The binder, a nanobody, started out covering a largely helical patch of glutaredoxin 3 from Pentapetalae, where an aspartate and asparagines lay beside isoleucine side chains and accessible backbone. All the structures and effects described here came from structure prediction, and real binding may differ.

Target sequence: MAASYARLTAAALVLIALAPTFLQSSVSASSVGKFVDETINSHKIVIFSKTYCPYCKRAKGFFKQLNQVPHVVELDERDDGAKIQDVLINIVGRRTVPQVFVNAQHLGGSDDVAASYESGHLHRLLGIKSEGHDDL

Starting nanobody: EVQLVESGGGLVQPGGSLRLSCTASGMVRYVQTMGWYRQAPGNQRELAATIKFTGSTNYADSVKGRFTISRDKNTVYLQMNSLKPEDTAVYYCHLATRSLEGDYIDYWGQGTQVTVSS

Predicted complex (target, then binder):
């Protein structure tokens, strides 16, 4: 639909240098933020990660042990990786990796995943059977 | 839009129990805290119990050992045991979230009356 921009072209010549800034001001919070929000809410398991990070590898390993395939966003492989970390600090107060979401709820980082795995909480979140950690 | 639906209030004798529930409906994102605040006539609204997304709980001294807060998905519960006349108040559900821009957003229920009377 080009009607909105066709209506703005007659006035937009004055705003050439500022048009991206004006539209970016209303869109910038929605574009990277929208990507993060949609990613978190479109997948059962989401890990924001960096390929070289040992804690990220550890977090992924717990899901592999549970035969789960997380949706992984590798921030070091994206041009917008730093902007994604800015969104993470906005929504969960943390910029570090990994940051793990299960069923769109923040589970935490590597230590939080490990604790959830050991307690059986992660199994309950995923709707799968505990593998022998029945300390109750 | 997020709306909080409360239930479970009512009239009960001293020593009795009530269980409040509050369900957050709509698109609930990035929950930080859920909880219950109460307001007796002539008093300011005060915290009764809260639970953070981490599972960490906080209780007012006046309810410790008698009230238990718990959470299941977007529903928060307050089990109130050994109720006393001083617990008589309107109980308000509270939800705090973060926006994508980092803003803290508070949502409040309309309140449910709890009356403890002999």
């Amino acid at each position: 639909m080009a009607a909105s921009y066709a209506r703005l072209t007659a006035a937009a010549l004055v705003l050439i240098a500022l048009a991206p800034t004006f539209l970016q001001s209303s869109v910038s919070a929605s574009s990277v933020g929208k990507f993060v929000d949609e990613t978190i809410n479109s997948h059962k398991i989401v890990i924001f990660s960096k390929t070289y990070c040992p804690y990220c590898k550890r977090a992924k390993g717990f899901f592999k042990q549970l035969n789960q395939v997380p949706h992984v966003v590798e921030l070091d492989e994206r041009d917008d990786g730093a902007k994604i970390q800015d969104v993470l600090i906005n929504i969960v107060g943390r910029r570090t990796v990994p940051q793990v979401f299960v069923n769109a709820q923040h589970l935490g980082g590597s230590d939080d995943v490990a604790a959830s795995y050991e307690s059986g909480h992660l199994h309950r979140l995923l709707g799968i059977k505990s593998e022998g950690h029945d300390d109750l | 839009e997020v709306q909080l639906v409360e239930s479970g209030g009512g009239l009960v004798q001293p020593g009795g129990s009530l269980r409040l529930s509050c369900t957050a409906s709509g698109m609930v994102r990035y929950v930080q805290t859920m909880g219950w605040y109460r307001q007796a006539p002539g008093n300011q609204r005060e915290l009764a119990a809260t639970i953070k997304f981490t599972g960490s709980t906080n209780y007012a001294d006046s309810v410790k050992g008698r009230f238990t807060i718990s959470r299941d998905k977007n529903t928060v519960y307050l089990q109130m045991n050994s109720l006393k006349p001083e617990d008589t108040a309107v109980y308000y559900c509270h939800l705090a979230t973060r926006s994508l821009e980092g803003d803290y957003i508070d949502y409040w229920g309309q309140g449910t009356q709890v009356t403890v009377s002999s």

Residues are numbered sequentially along each chain, not by an antibody scheme. The binder's CDR1 lay against target Asp37, Ile40, Asn41 and Ile91, while its CDR3 reached target Ala29, Gly33, Asp37, Asn90 and Ile91.

## Mutant 1: F53I and L100S

F53I replaced a CDR2 residue that only grazed target His106. L100S replaced a CDR3 leucine that rested on target Gly33 and Asp37 and hydrogen-bonded through its backbone to Asn90. The pair ranked far worse than the starting design, and no reliable complex emerged. Losing the leucine's nonpolar surface was a plausible cause, though the substitutions were not tested separately.

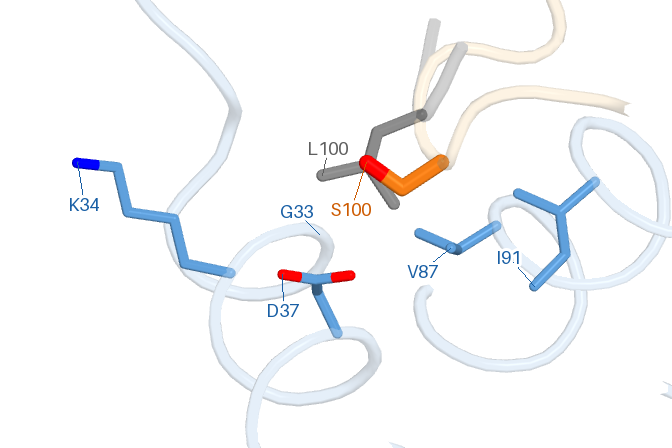
L100S near target Gly33, Lys34, Asp37, Val87 and Ile91, with the old side chain gray, the new one orange and target residues blue. The close-ups each come from a single predicted structure, whose polar contacts are dashed; the description keeps to bonds found in a majority of the models.

## Mutant 2: R29Y and L100D

R29Y removed a CDR1 arginine that formed a salt bridge with target Asp37 and a hydrogen bond with Asn41, while L100D changed the leucine lying against Asp37. This mutant scored far below the start and could not be placed with confidence. Removing a positive charge and adding a negative one near the target's aspartate could both have hurt.

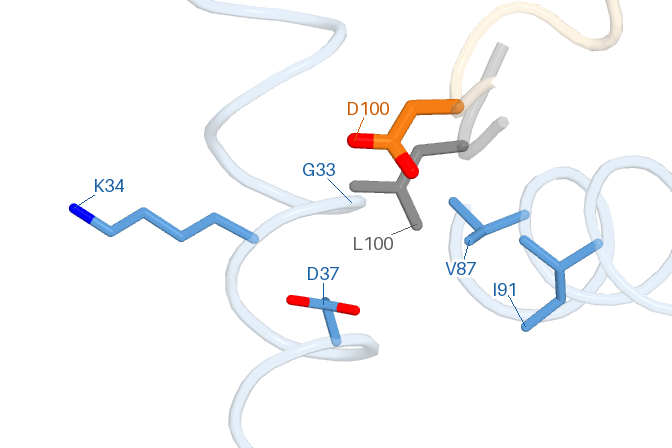
L100D laid onto the earlier pose, with target Gly33, Lys34, Asp37, Val87 and Ile91.

## Mutant 3: T33A

Binder Thr33, in CDR1, had no steady contact with the target. T33A was computed to be favorable and became the running best. Alanine made no steady contact either, but binder Arg98 gained a hydrogen bond to the backbone of target Ile89. The benefit was presumably indirect, perhaps through how the loops settled.

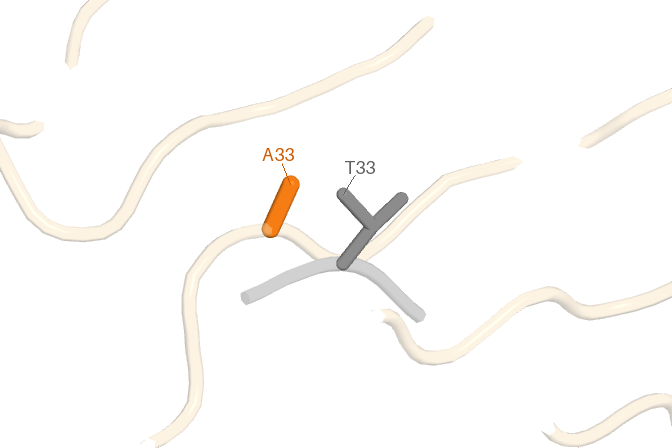
T33A, with no target residue close enough to be drawn.

## Mutant 4: Q32E and E101G

Q32E altered a CDR1 glutamine hydrogen-bonded to the backbone of target Ile91, and E101G removed a CDR3 side chain that now just brushed target Asn90. Predicted binding was far worse than for the running best, with no dependable pose. Glutamate cannot donate a hydrogen bond to a backbone carbonyl as glutamine can, although a loop loosened by glycine may also have contributed.

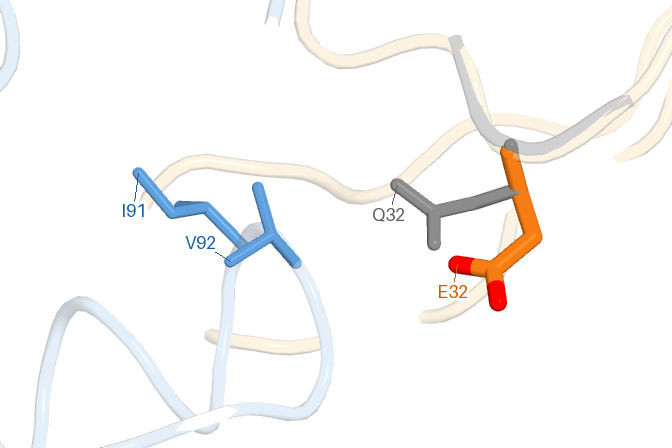
Q32E superimposed on the earlier pose, beside target Ile91 and Val92.

## Mutant 5: L100W

L100W enlarged the binder residue lying over target Gly33 and Asp37. It ranked far worse than the running best, and the binder's placement became uncertain. A helix glycine leaves a shallow hollow, which probably accommodated leucine but not an indole ring.

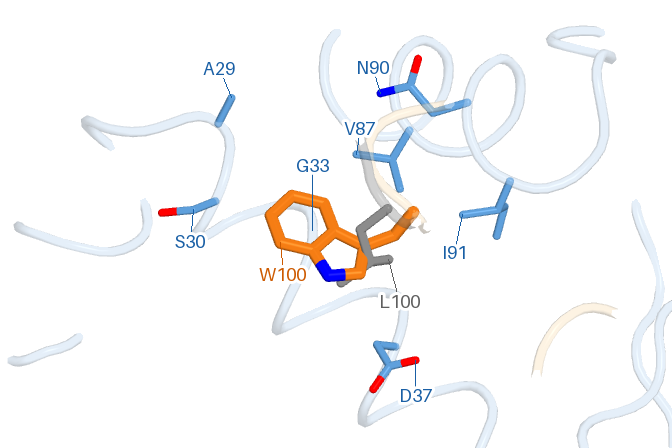
L100W laid onto the earlier pose, with target Ala29, Ser30, Gly33, Asp37, Val87, Asn90 and Ile91.

## Mutant 6: R98S

In CDR3, Arg98 hydrogen-bonded to the backbone of target Ile89 and Asn90 and leaned on Ile91. R98S was computed to be strongly unfavorable. No trustworthy pose remained, likely because serine was too short to reach that backbone.

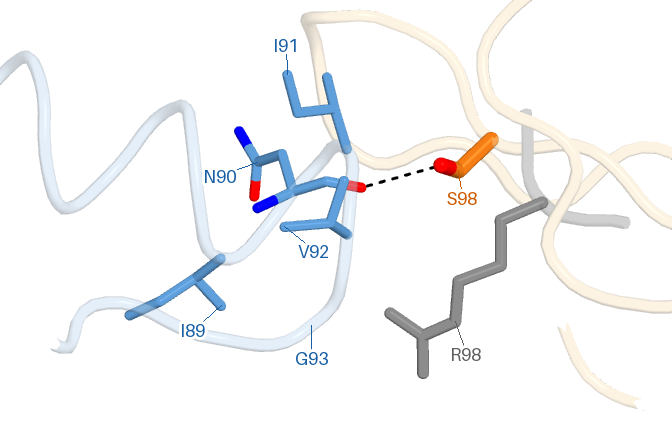
R98S with target Ile89, Asn90, Ile91, Val92 and Gly93.

## Mutant 7: R98H

R98H put an imidazole in place of the same backbone-binding arginine. The mutant scored far below the running best and lacked a convincing pose. Histidine can donate hydrogen bonds, but it is shorter and mostly neutral, so it was probably a poor partner for carbonyls near the end of a target helix.

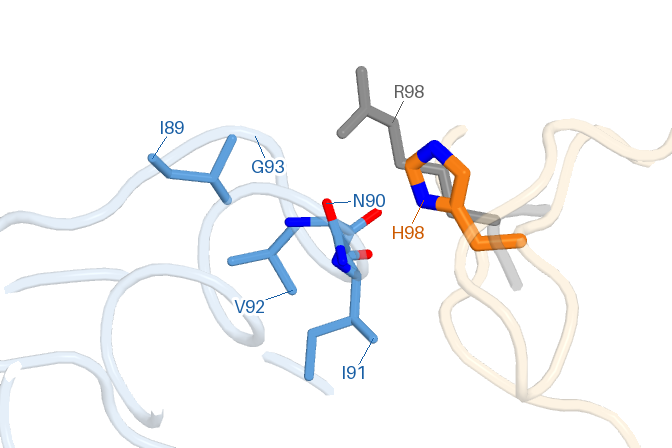
R98H superimposed on the earlier pose, beside target Ile89 through Gly93.

## Mutant 8: R98N

R98N offered an amide where the arginine had met target Ile89, Asn90 and Ile91. This mutant was predicted to bind far worse, and its position on the target was unresolved. Polarity without arginine's reach and charge appeared insufficient.

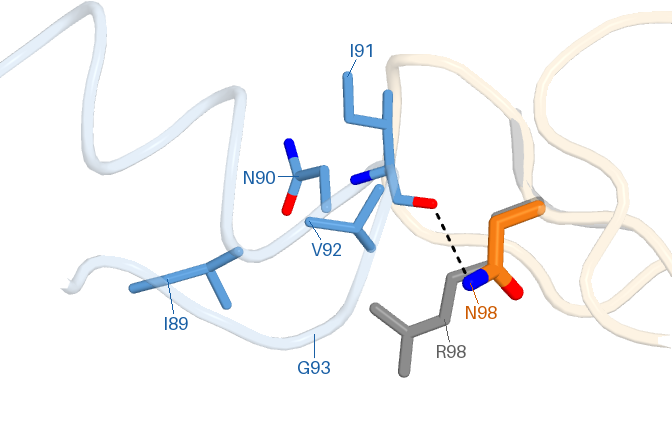
R98N beside target Ile89 through Gly93.

## Mutant 9: Y30D

Tyr30 of CDR1 hydrogen-bonded to target Asp37 and nestled against that residue, Ile40, Ile91 and Phe101. With Y30D, the design ranked far worse and gave no reliable complex. The likely costs were an uncovered hydrophobic patch and repulsion from the target's Asp37.

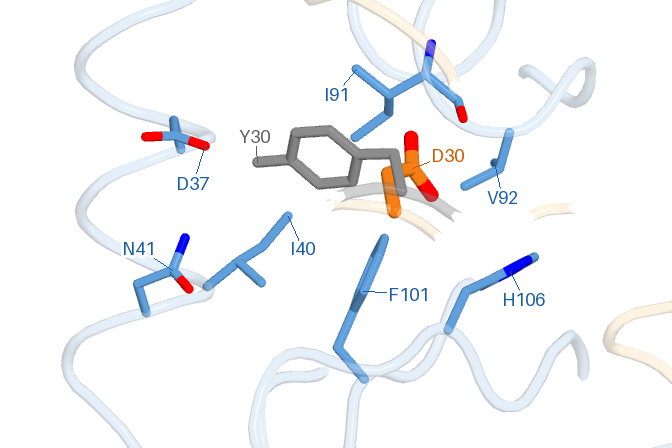
Y30D laid onto the earlier pose, with target Asp37, Ile40, Asn41, Ile91, Val92, Phe101 and His106.

## Mutant 10: T54S

T54S took a methyl group from a CDR2 threonine that made only glancing contact with target Arg94 and Asp112. It scored far above the running best and was carried forward with T33A.

Ser54 sat against target Leu107, and its backbone hydrogen-bonded to target Ser116 and His121. Binder Phe53 gained packing against target Val102 and Gln105 and a backbone hydrogen bond to His121, while binder Arg29 lost its packing against target Asn41. Since the new hydrogen bonds came from the main chain, the smaller residue probably helped by letting CDR2 reseat.

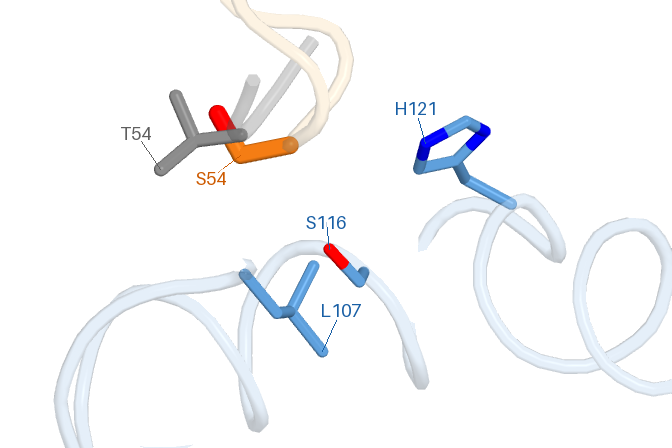
T54S, with the old binder laid onto the new pose, near target Leu107, Ser116 and His121.

## Mutant 11: S54F

S54F put an aromatic ring in place of the serine beside target Leu107, Ser116 and His121. The substitution was computed to be highly unfavorable. Phe54 touched target Leu107 and Asp112, but the serine's backbone hydrogen bonds were gone, and binder Phe53 lost its bond to His121 and its packing against Val102 and Leu125. The ring seemed to prop the loop away from the target.

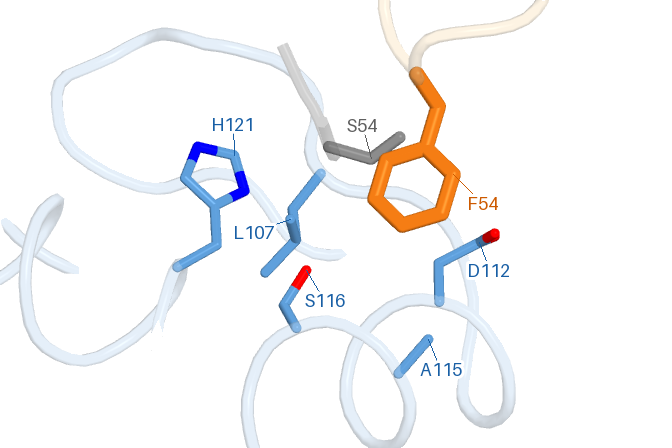
S54F with target Leu107, Asp112, Ala115, Ser116 and His121.

## Mutant 12: F53M and S54Y

F53M replaced a residue now lying against target Val102, Gln105, His106, Leu107 and Leu125, and S54Y replaced the serine bonded to target Ser116 and His121. Together they ranked far worse than the running best. Both new residues contacted only target His106, the tyrosine with a hydrogen bond. Binder Arg71 lost a hydrogen bond to target Gln105 and binder Arg98 left target Val92, although binder Arg29 regained its packing against Asn41. Bulk at position 54 may again have displaced the loop, but methionine's share was unknown.

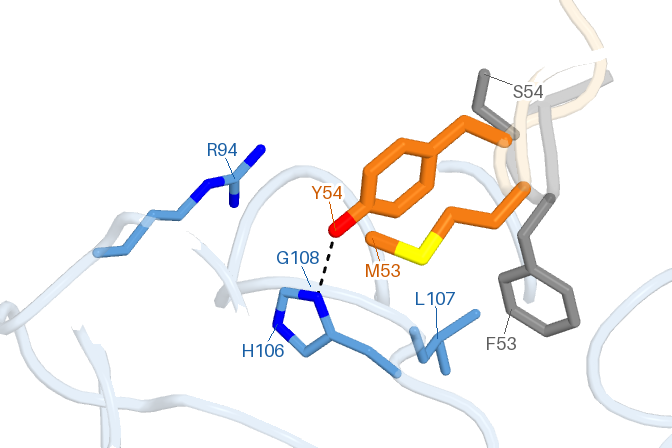
F53M and S54Y, with the old binder laid onto the new pose, near target Arg94, His106, Leu107 and Gly108.

## Mutant 13: R98T

R98T shortened the arginine that held the backbone of target Ile89 and Asn90 and lay across Ile91 and Val92. Predicted binding was much worse. Thr98 still touched Ile91 and hydrogen-bonded to its backbone, but this apparently could not replace arginine's wider grip.

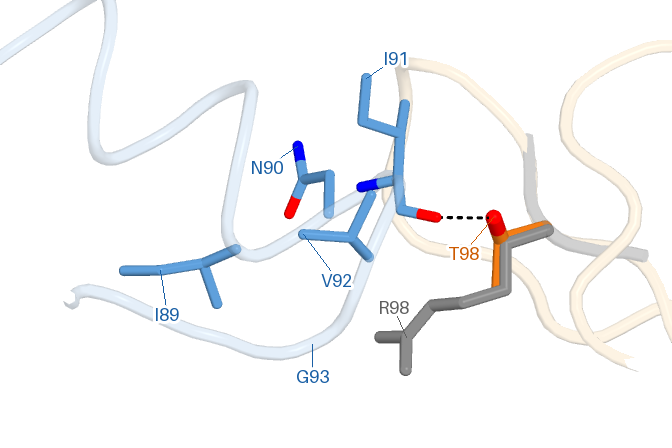
R98T with target Ile89 through Gly93.

## Mutant 14: G55L and S99R

G55L added a side chain where CDR2 skimmed target His121, and S99R changed a CDR3 serine in faint contact with target Asn90 and Ile91. The mutant ranked better, and both substitutions joined the running best. Leu55 packed against His121, whereas Arg99 stayed as marginal as the serine. Binder Phe53 lost contact with target Val102, and binder Ser54 gave up Leu107 and its bond to Ser116. The leucine's packing may have outweighed those losses, but neither substitution was tested alone.

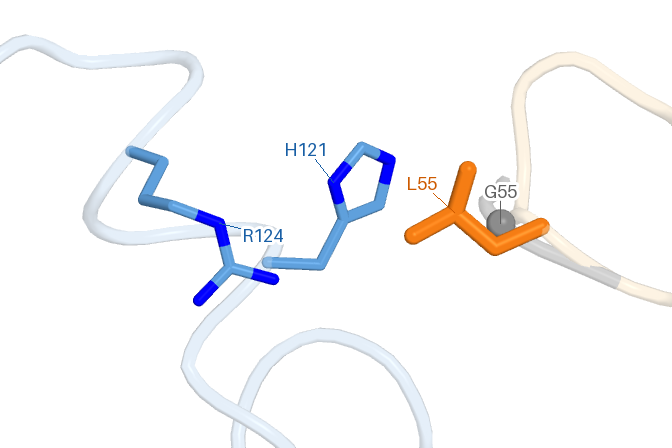
G55L beside target His121 and Arg124.

## Mutant 15: L55V

L55V shortened the leucine resting on target His121. It scored far below the running best, with no credible pose. Lost packing seemed an incomplete explanation, since glycine had been tolerated here, and valine's branching next to the backbone may have strained the loop.

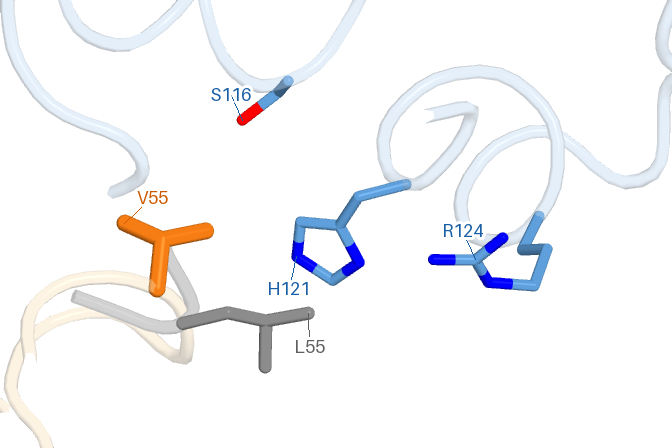
L55V laid onto the earlier pose, with target Ser116, His121 and Arg124.

## Mutant 16: E101A

E101A neutralized the CDR3 glutamate that brushed target Asn90. The mutant ranked about the same as the running best and was not kept. Alanine made the same faint contact, while binder Arg71 gained a hydrogen bond to target Gln105 and binder Leu100 lost its packing against Ile91. The glutamate's charge appeared to matter little.

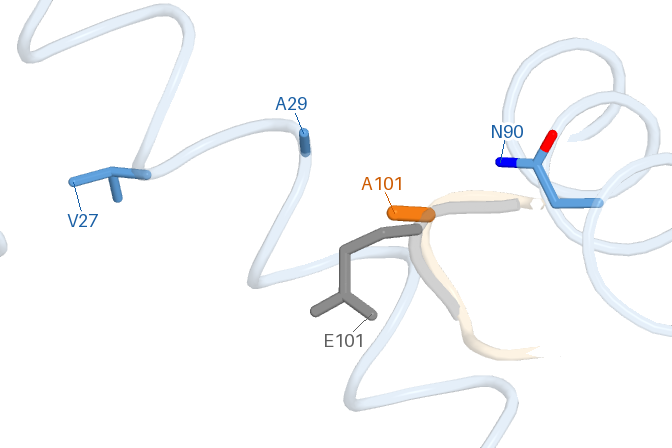
E101A with target Val27, Ala29 and Asn90.

## The final design

The best design carried T33A, T54S, G55L and S99R. It was predicted to bind far better than the start, with a confidently modelled interface.

Final sequence: EVQLVESGGGLVQPGGSLRLSCTASGMVRYVQAMGWYRQAPGNQRELAATIKFSLSTNYADSVKGRFTISRDKNTVYLQMNSLKPEDTAVYYCHLATRRLEGDYIDYWGQGTQVTVSS

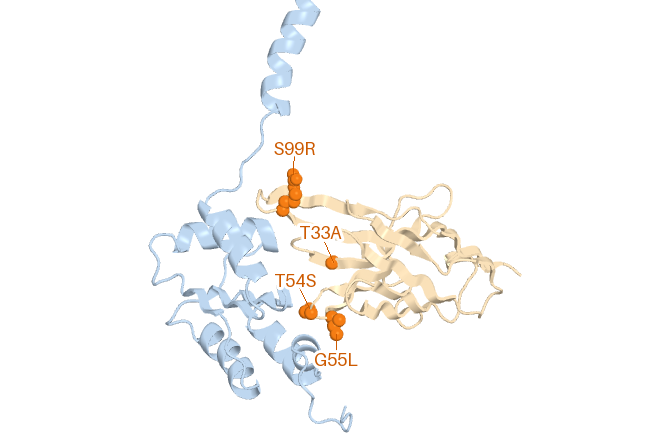
The final complex, with the target pale blue, the binder pale orange and side chains that differ from the start as orange spheres.

Around target Asp37, Asn41 and Ile91, the predictions favored keeping the binder's Arg29 for its salt bridge, Tyr30 for its ring and hydrogen bond, and Gln32 as a partner for the backbone, although Arg29 and Gln32 were only changed alongside other residues. In CDR3 they favored a medium-sized aliphatic residue at 100 and a long, basic arginine at 98. That arginine still lay against target Ile91 and Val92 in the final model, though its earlier hydrogen bonds were no longer evident.

In CDR2 the predictions favored Phe53 against target Gln105, His106, Leu107 and Leu125, a small serine at 54, and leucine at 55 against target His121, the last introduced together with Arg99. Alanine was preferred to threonine at binder position 33. The features to avoid were shorter replacements for Arg98, aromatic bulk at 54 or 100, beta-branching at 54 or 55, and probably acidic side chains facing target Asp37 or the backbone of Ile91.